Designing a minibinder against trans-aconitate methyltransferase

The target is trans-aconitate methyltransferase from Kineococcus.

Target sequence: MSHGHTHPPAHTQAHTHRAGHEDGHRRALDLDALVFGDQLTAVLDTVLAELGDRTPHRVVDLGAGTGTGSRLLRDRLPGADLTAVDNDPGMLTHLRAQGFTALAADLDDGFPDLPGVDLVWASSSLHHVTDPAPLLTGARAALAPGGVLAVVEVEGLPAFTTDPAEDRARTAALAAGWNHHPDWTATLRAAGFTVQRHDVTTTAEPSAAAQEYARLWLERYLHLDGADEGGALTALLAGDLVLSPRATRALWLARAAS

Starting binder: MKEPLSIERTSKTLTVIYLDEENNRVIIITEKGDKLKIKVYDAASGMSDDGLLGAHRYDIKTGRLVGTNEEFEAIIRRFAEYFLRR

Every structure and binding effect here is predicted from computer models rather than measured.

Q: If you tried Leu52Pro/Val66Leu in the binder, what would you predict for binding?

A: A steep predicted decline from the starting design, which remains the reference. There, binder Leu52 rests on target His128 and binder Val66 on target Asp131. The candidate cannot be placed reliably, perhaps because proline constrains the loop.

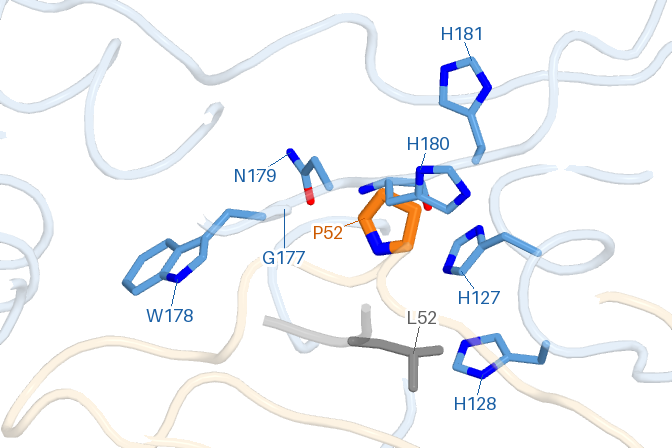
Leu52Pro is overlaid on the reference pose near target His128, with the old side chain gray, the new one orange and target residues blue. Throughout, dashed lines are the polar contacts of just the one model drawn; only those that persist from model to model count as bonds in the text.

Q: With Lys39Tyr/Ser45Gly/Leu52Gly, is predicted binding tightened or loosened?

A: Greatly loosened, by the look of the model, which finds no dependable pose. The glycines remove side chains from positions that meet target Trp178 and His128, and may make the loop too flexible. Binder Lys39 only grazes the target in the reference.

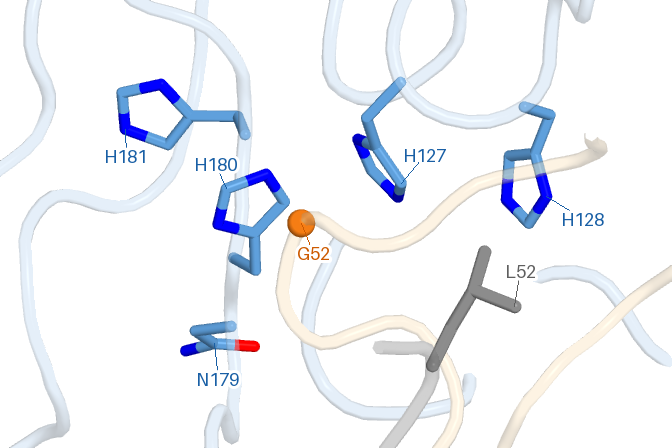
Leu52Gly is overlaid on the reference pose near target His127 and His128.

Q: How does Leu53Asn/Thr68Tyr compare with the reference in predicted affinity?

A: It falls far short, with no credible binding mode. In the reference, binder Leu53 lies against target Gly177, and binder Thr68 meets target His180 and Pro182. Added polarity at 53 or bulk at 68 could be responsible.

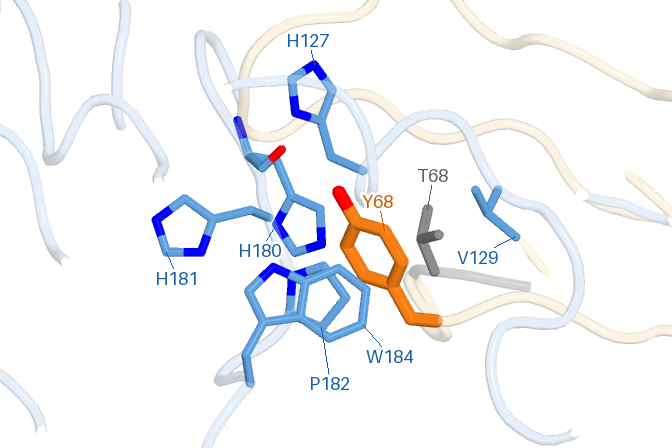
Thr68Tyr is overlaid on the reference pose near target His180 and Pro182.

Q: What would you anticipate from Asp50Arg/Leu52Tyr/Arg57Pro?

A: A large predicted decline, and no trustworthy pose. The swaps remove the charges that pair binder Asp50 with target Arg220 and binder Arg57 with target Asp131. Proline may also disrupt the strand at 57.

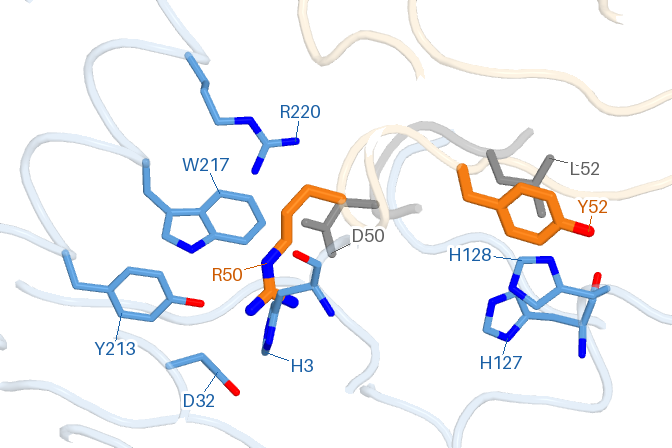
Asp50Arg/Leu52Tyr is overlaid on the reference pose near target His128, Trp217 and Arg220.

Q: Does Asp49Asn/Gly51Met/Asn69Gln tighten or loosen modelled binding?

A: It loosens it sharply, leaving the placement uncertain. Binder Asp49 normally hydrogen-bonds to target His127 and His128, and binder Asn69 leans on target His180. Altering either could hurt, as could crowding the loop at Gly51.

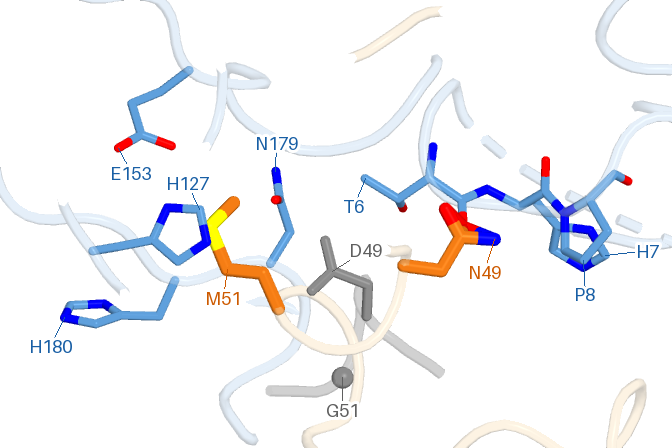
Asp49Asn/Gly51Met appears with target His127, Asn179 and His180.

Q: How does Lys37Glu/Ser45Phe/Arg64Asp measure up to the reference?

A: It is predicted to fall well short, without a convincing pose. Binder Lys37 forms salt bridges with target Asp106 and Asp108, which would probably repel glutamate. A large ring at binder position 45 might also crowd target Trp178.

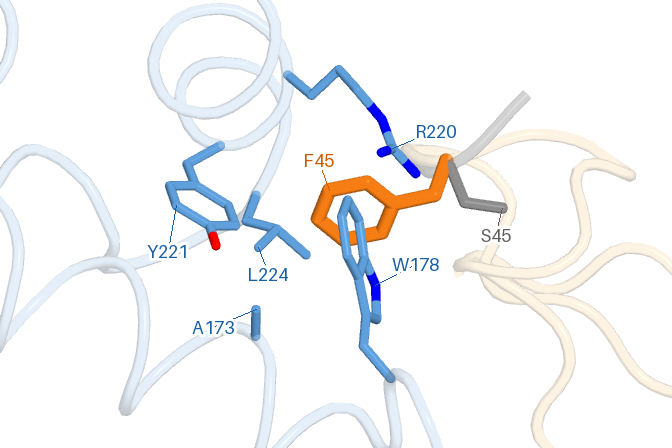
Ser45Phe is overlaid on the reference pose near target Trp178 and Arg220.

Q: If you tried Lys37Ala/Ala44Val/Asp50Glu, what would you expect?

A: Essentially no predicted change, so the reference stays. Binder Ala37 gives up the lysine's salt bridges, but binder Val44 and Glu50 both reach target Trp178, and the glutamate keeps the bridge to target Arg220. Gains and losses may cancel in the shifted pose.

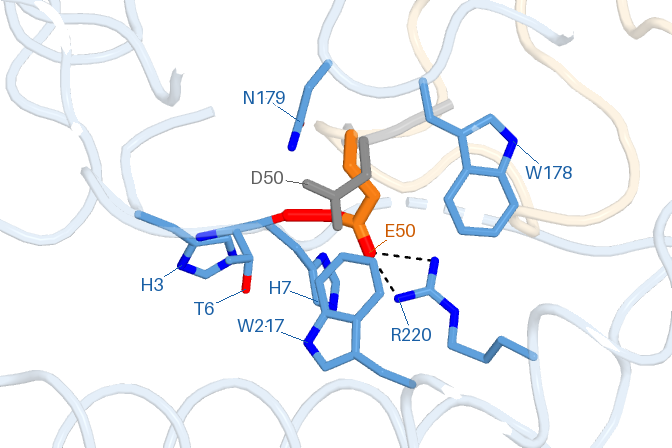
Asp50Glu appears with target Trp178, Trp217 and Arg220.

Q: With Asp49Glu/Ala55Leu/Arg57Trp, is computed binding tighter or looser?

A: Much looser, it seems, and no reliable pose emerges. Binder residues 49 and 55 both grow beside target His128, where room may be limited. Tryptophan also cannot reproduce the salt bridge from binder Arg57 to target Asp131.

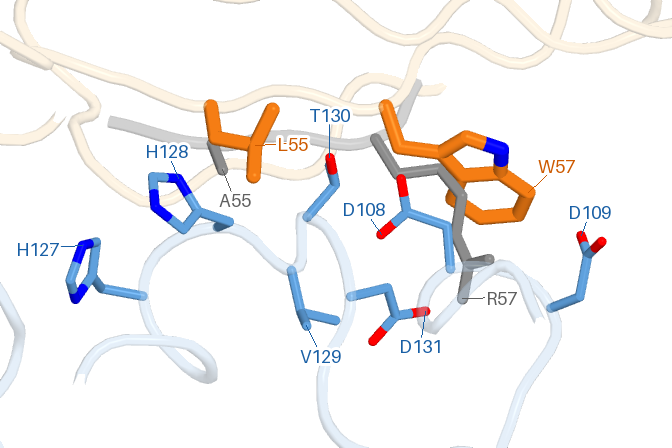
Ala55Leu/Arg57Trp appears with target Asp108, His128 and Asp131.

Q: How does Ser48Phe/Thr68Asn compare in predicted affinity?

A: It outperforms the reference and replaces it. Binder position 48 trades a hydrogen bond to target Arg220 for a ring that lies against target His21, Gly24, His25 and Arg220. Binder Asn68, whose amide can both donate and accept hydrogen bonds, engages the target backbone at His127 and Val129, while its own backbone pairs with target Thr130. Either swap may outweigh the salt bridge that binder Arg57 loses as the pose moves.

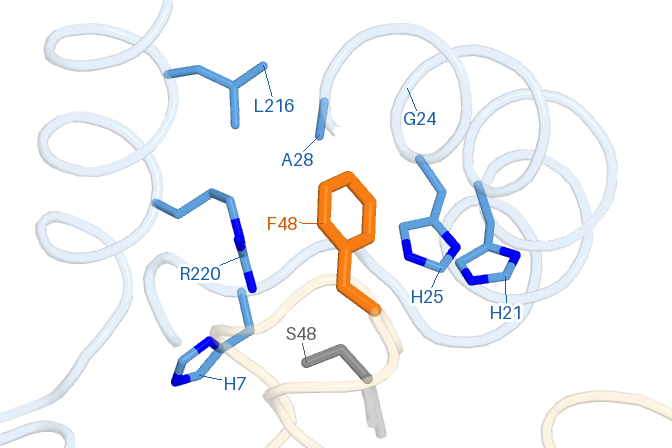
Ser48Phe appears with target His21, Gly24, His25 and Arg220.

Q: What outcome would you anticipate for Ser11Pro/Asn24His/Asp50Phe?

A: A predicted improvement, and all three swaps join the reference. Binder Phe50 gives up the salt bridge to target Arg220 but keeps the backbone hydrogen bond with target Asn179, and it nestles against target Val154, Leu157 and Trp217. That greasy patch plausibly suits a ring better than a charge. The other swaps make no lasting target contact, though their effects are not separated.

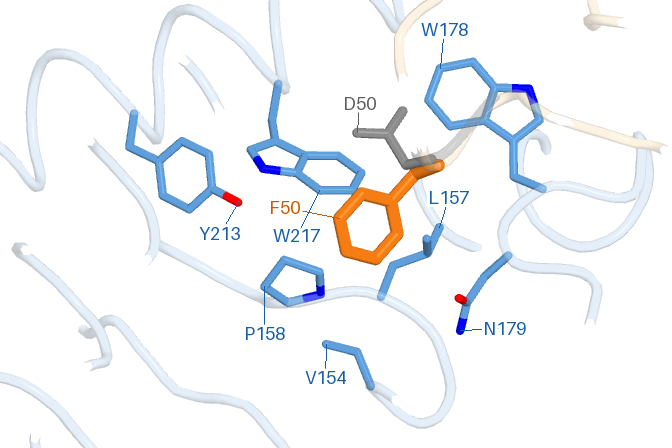
Asp50Phe appears with target Val154, Leu157, Asn179 and Trp217.

Q: With Lys39Arg/Asp42Glu/Asn68Pro, is predicted binding tightened or loosened?

A: Loosened, by the look of it. Binder Arg39 loses the lysine's hydrogen bond to target His128. Binder Pro68, with neither an amide side chain nor a backbone NH, loses the asparagine's hydrogen bonds. Binder Glu42 still holds target Trp178 and adds target Ala176, apparently too little to compensate.

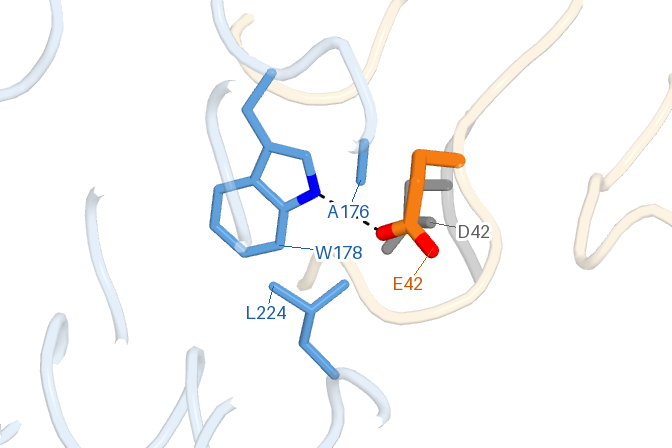
Asp42Glu appears with target Ala176, Trp178 and Leu224.

Q: Where does Tyr41Phe/Ser45Asp/Ala55Thr stand against the reference?

A: Far below it in predicted affinity. Binder Thr55 sits more snugly on target His128 and Thr130, but position 45 loses its backbone hydrogen bond to target Arg220. As the binder shifts, its Lys37 parts from target Asp106 and its Met47 from target His21. No single swap can be blamed.

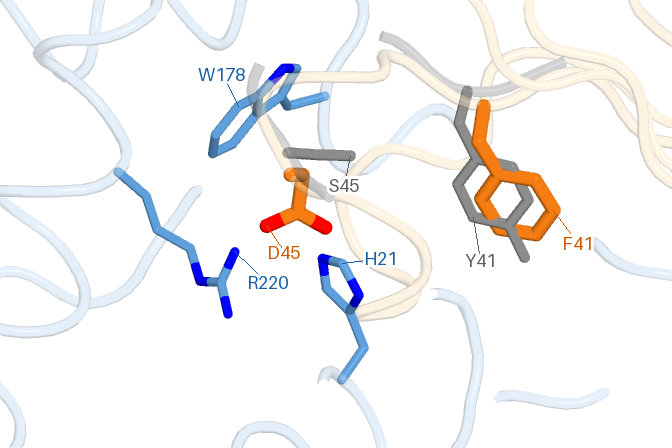
Tyr41Phe/Ser45Asp appears with target His21, Trp178 and Arg220.

Q: If you tried Ser6Val/Ala44Val, what would you predict?

A: A large decline in computed binding. Binder Val44 adds contact with target Trp178, while position 6 stays off the interface. The pose moves, breaking backbone hydrogen bonds from binder Ser45 to target Arg220 and from binder Asn68 to target His180. Ala44Val also features in the earlier neutral candidate, so these contacts do not fully explain the drop.

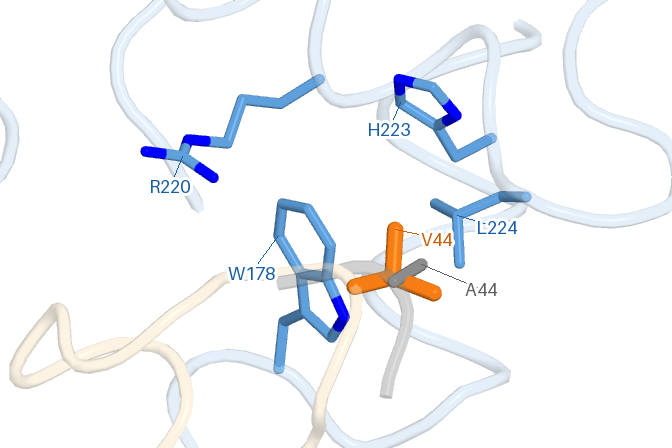
Ala44Val appears with target Trp178, His223 and Leu224.

Q: Does Leu5Phe/Glu8His/Ala55Gly tighten or loosen predicted binding?

A: It loosens it severely, with no dependable placement. These binder positions touch the target lightly at most, so contacts explain little. Glycine might destabilize the strand at 55.

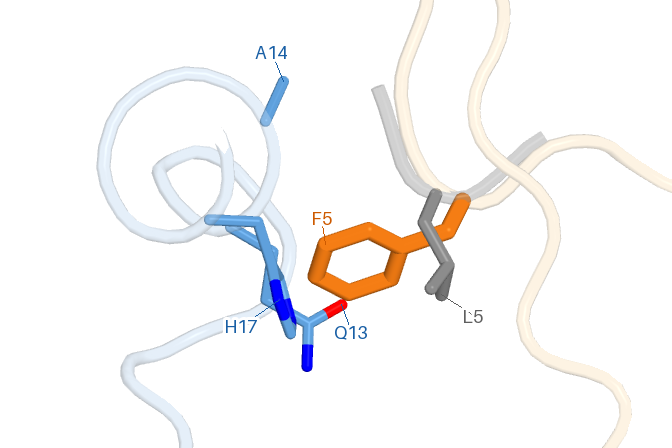
Leu5Phe is overlaid on the reference pose near target Gln13, Ala14 and His17.

Q: How does Glu8Lys/Ala44Val/Leu53His compare in modelled affinity?

A: It falls short of the reference. Binder Val44 meets target His223 and Leu224 as alanine does, and binder Lys8 finds no steady partner. Binder His53 only brushes target Gly177, where leucine sits firmly, which may contribute to the loss.

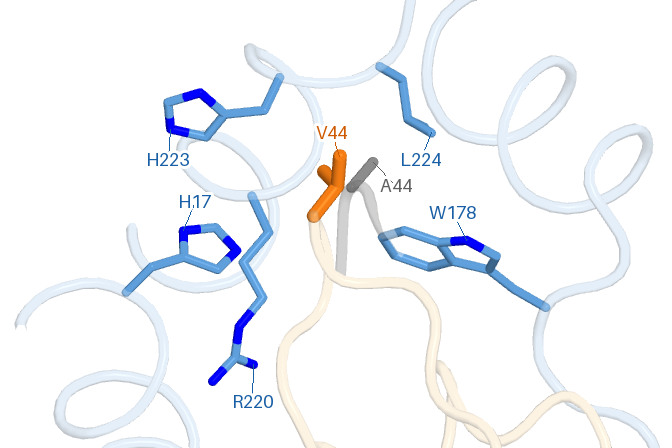
Ala44Val appears with target Arg220, His223 and Leu224.

Q: What would you anticipate from Val26Ile/Ala55Val/Phe72Tyr?

A: A predicted improvement, making this the new reference. Binder Val55 turns a glancing touch on target His128 and Thr130 into firm packing, and valine generally suits strands. Binder Tyr72 grazes target Ala176, while binder Ile26 stays off the interface. The shifted pose gains contacts at target Arg18 and His21 but sheds some made by binder Lys37 and Lys39. Threonine at 55 packs similarly in a much poorer candidate, so that contact alone cannot take the credit.

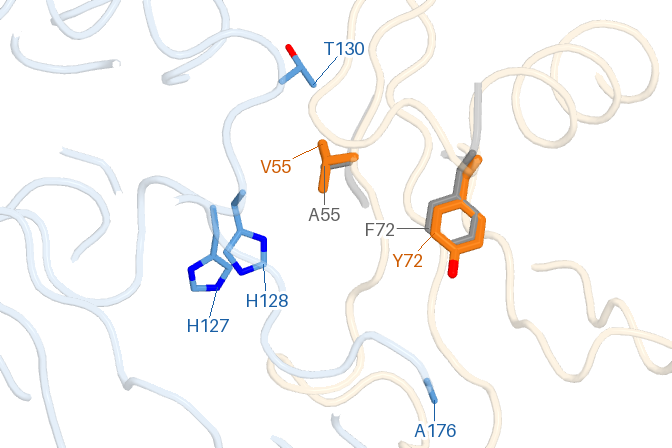
Ala55Val/Phe72Tyr appears with target His128, Thr130 and Ala176.

This last candidate is the best overall, with far better predicted binding than the start. It carries Ser11Pro/Asn24His/Val26Ile/Ser48Phe/Asp50Phe/Ala55Val/Thr68Asn/Phe72Tyr.

Final binder: MKEPLSIERTPKTLTVIYLDEENHRIIIITEKGDKLKIKVYDAASGMFDFGLLGVHRYDIKTGRLVGNNEEYEAIIRRFAEYFLRR

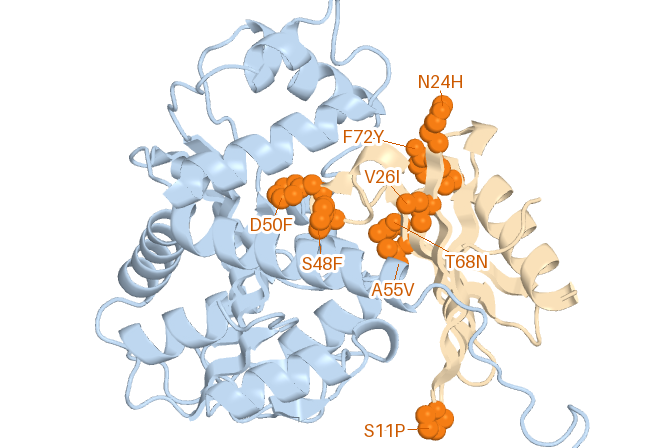
The final complex shows the target in pale blue and the binder in pale orange, with changed side chains as orange spheres.

The predictions favor aromatic rings in the binder's central loop: Phe48 against target Arg220, and Phe50 on the hydrophobic patch of target Val154, Leu157 and Trp217. Nearby they favor aliphatic side chains, with binder Leu52 and Val55 on target His128 and binder Leu53 on target Gly177.

Polar contacts frame this packing. Binder Asp42 hydrogen-bonds to target Trp178, binder Asp49 to target His127 and His128, and binder Asn68 to the backbone of target His127. Positive charges at binder positions 37 and 57 complement target Asp106, Asp108 and Asp109.

The predictions disfavor candidates with proline at binder positions 52, 57 or 68, glycine at 45, 52 or 55, or an acid at 37 or 45, and they give no reason to enlarge Ala44. Because the swaps always come in groups, each of these preferences is an inference.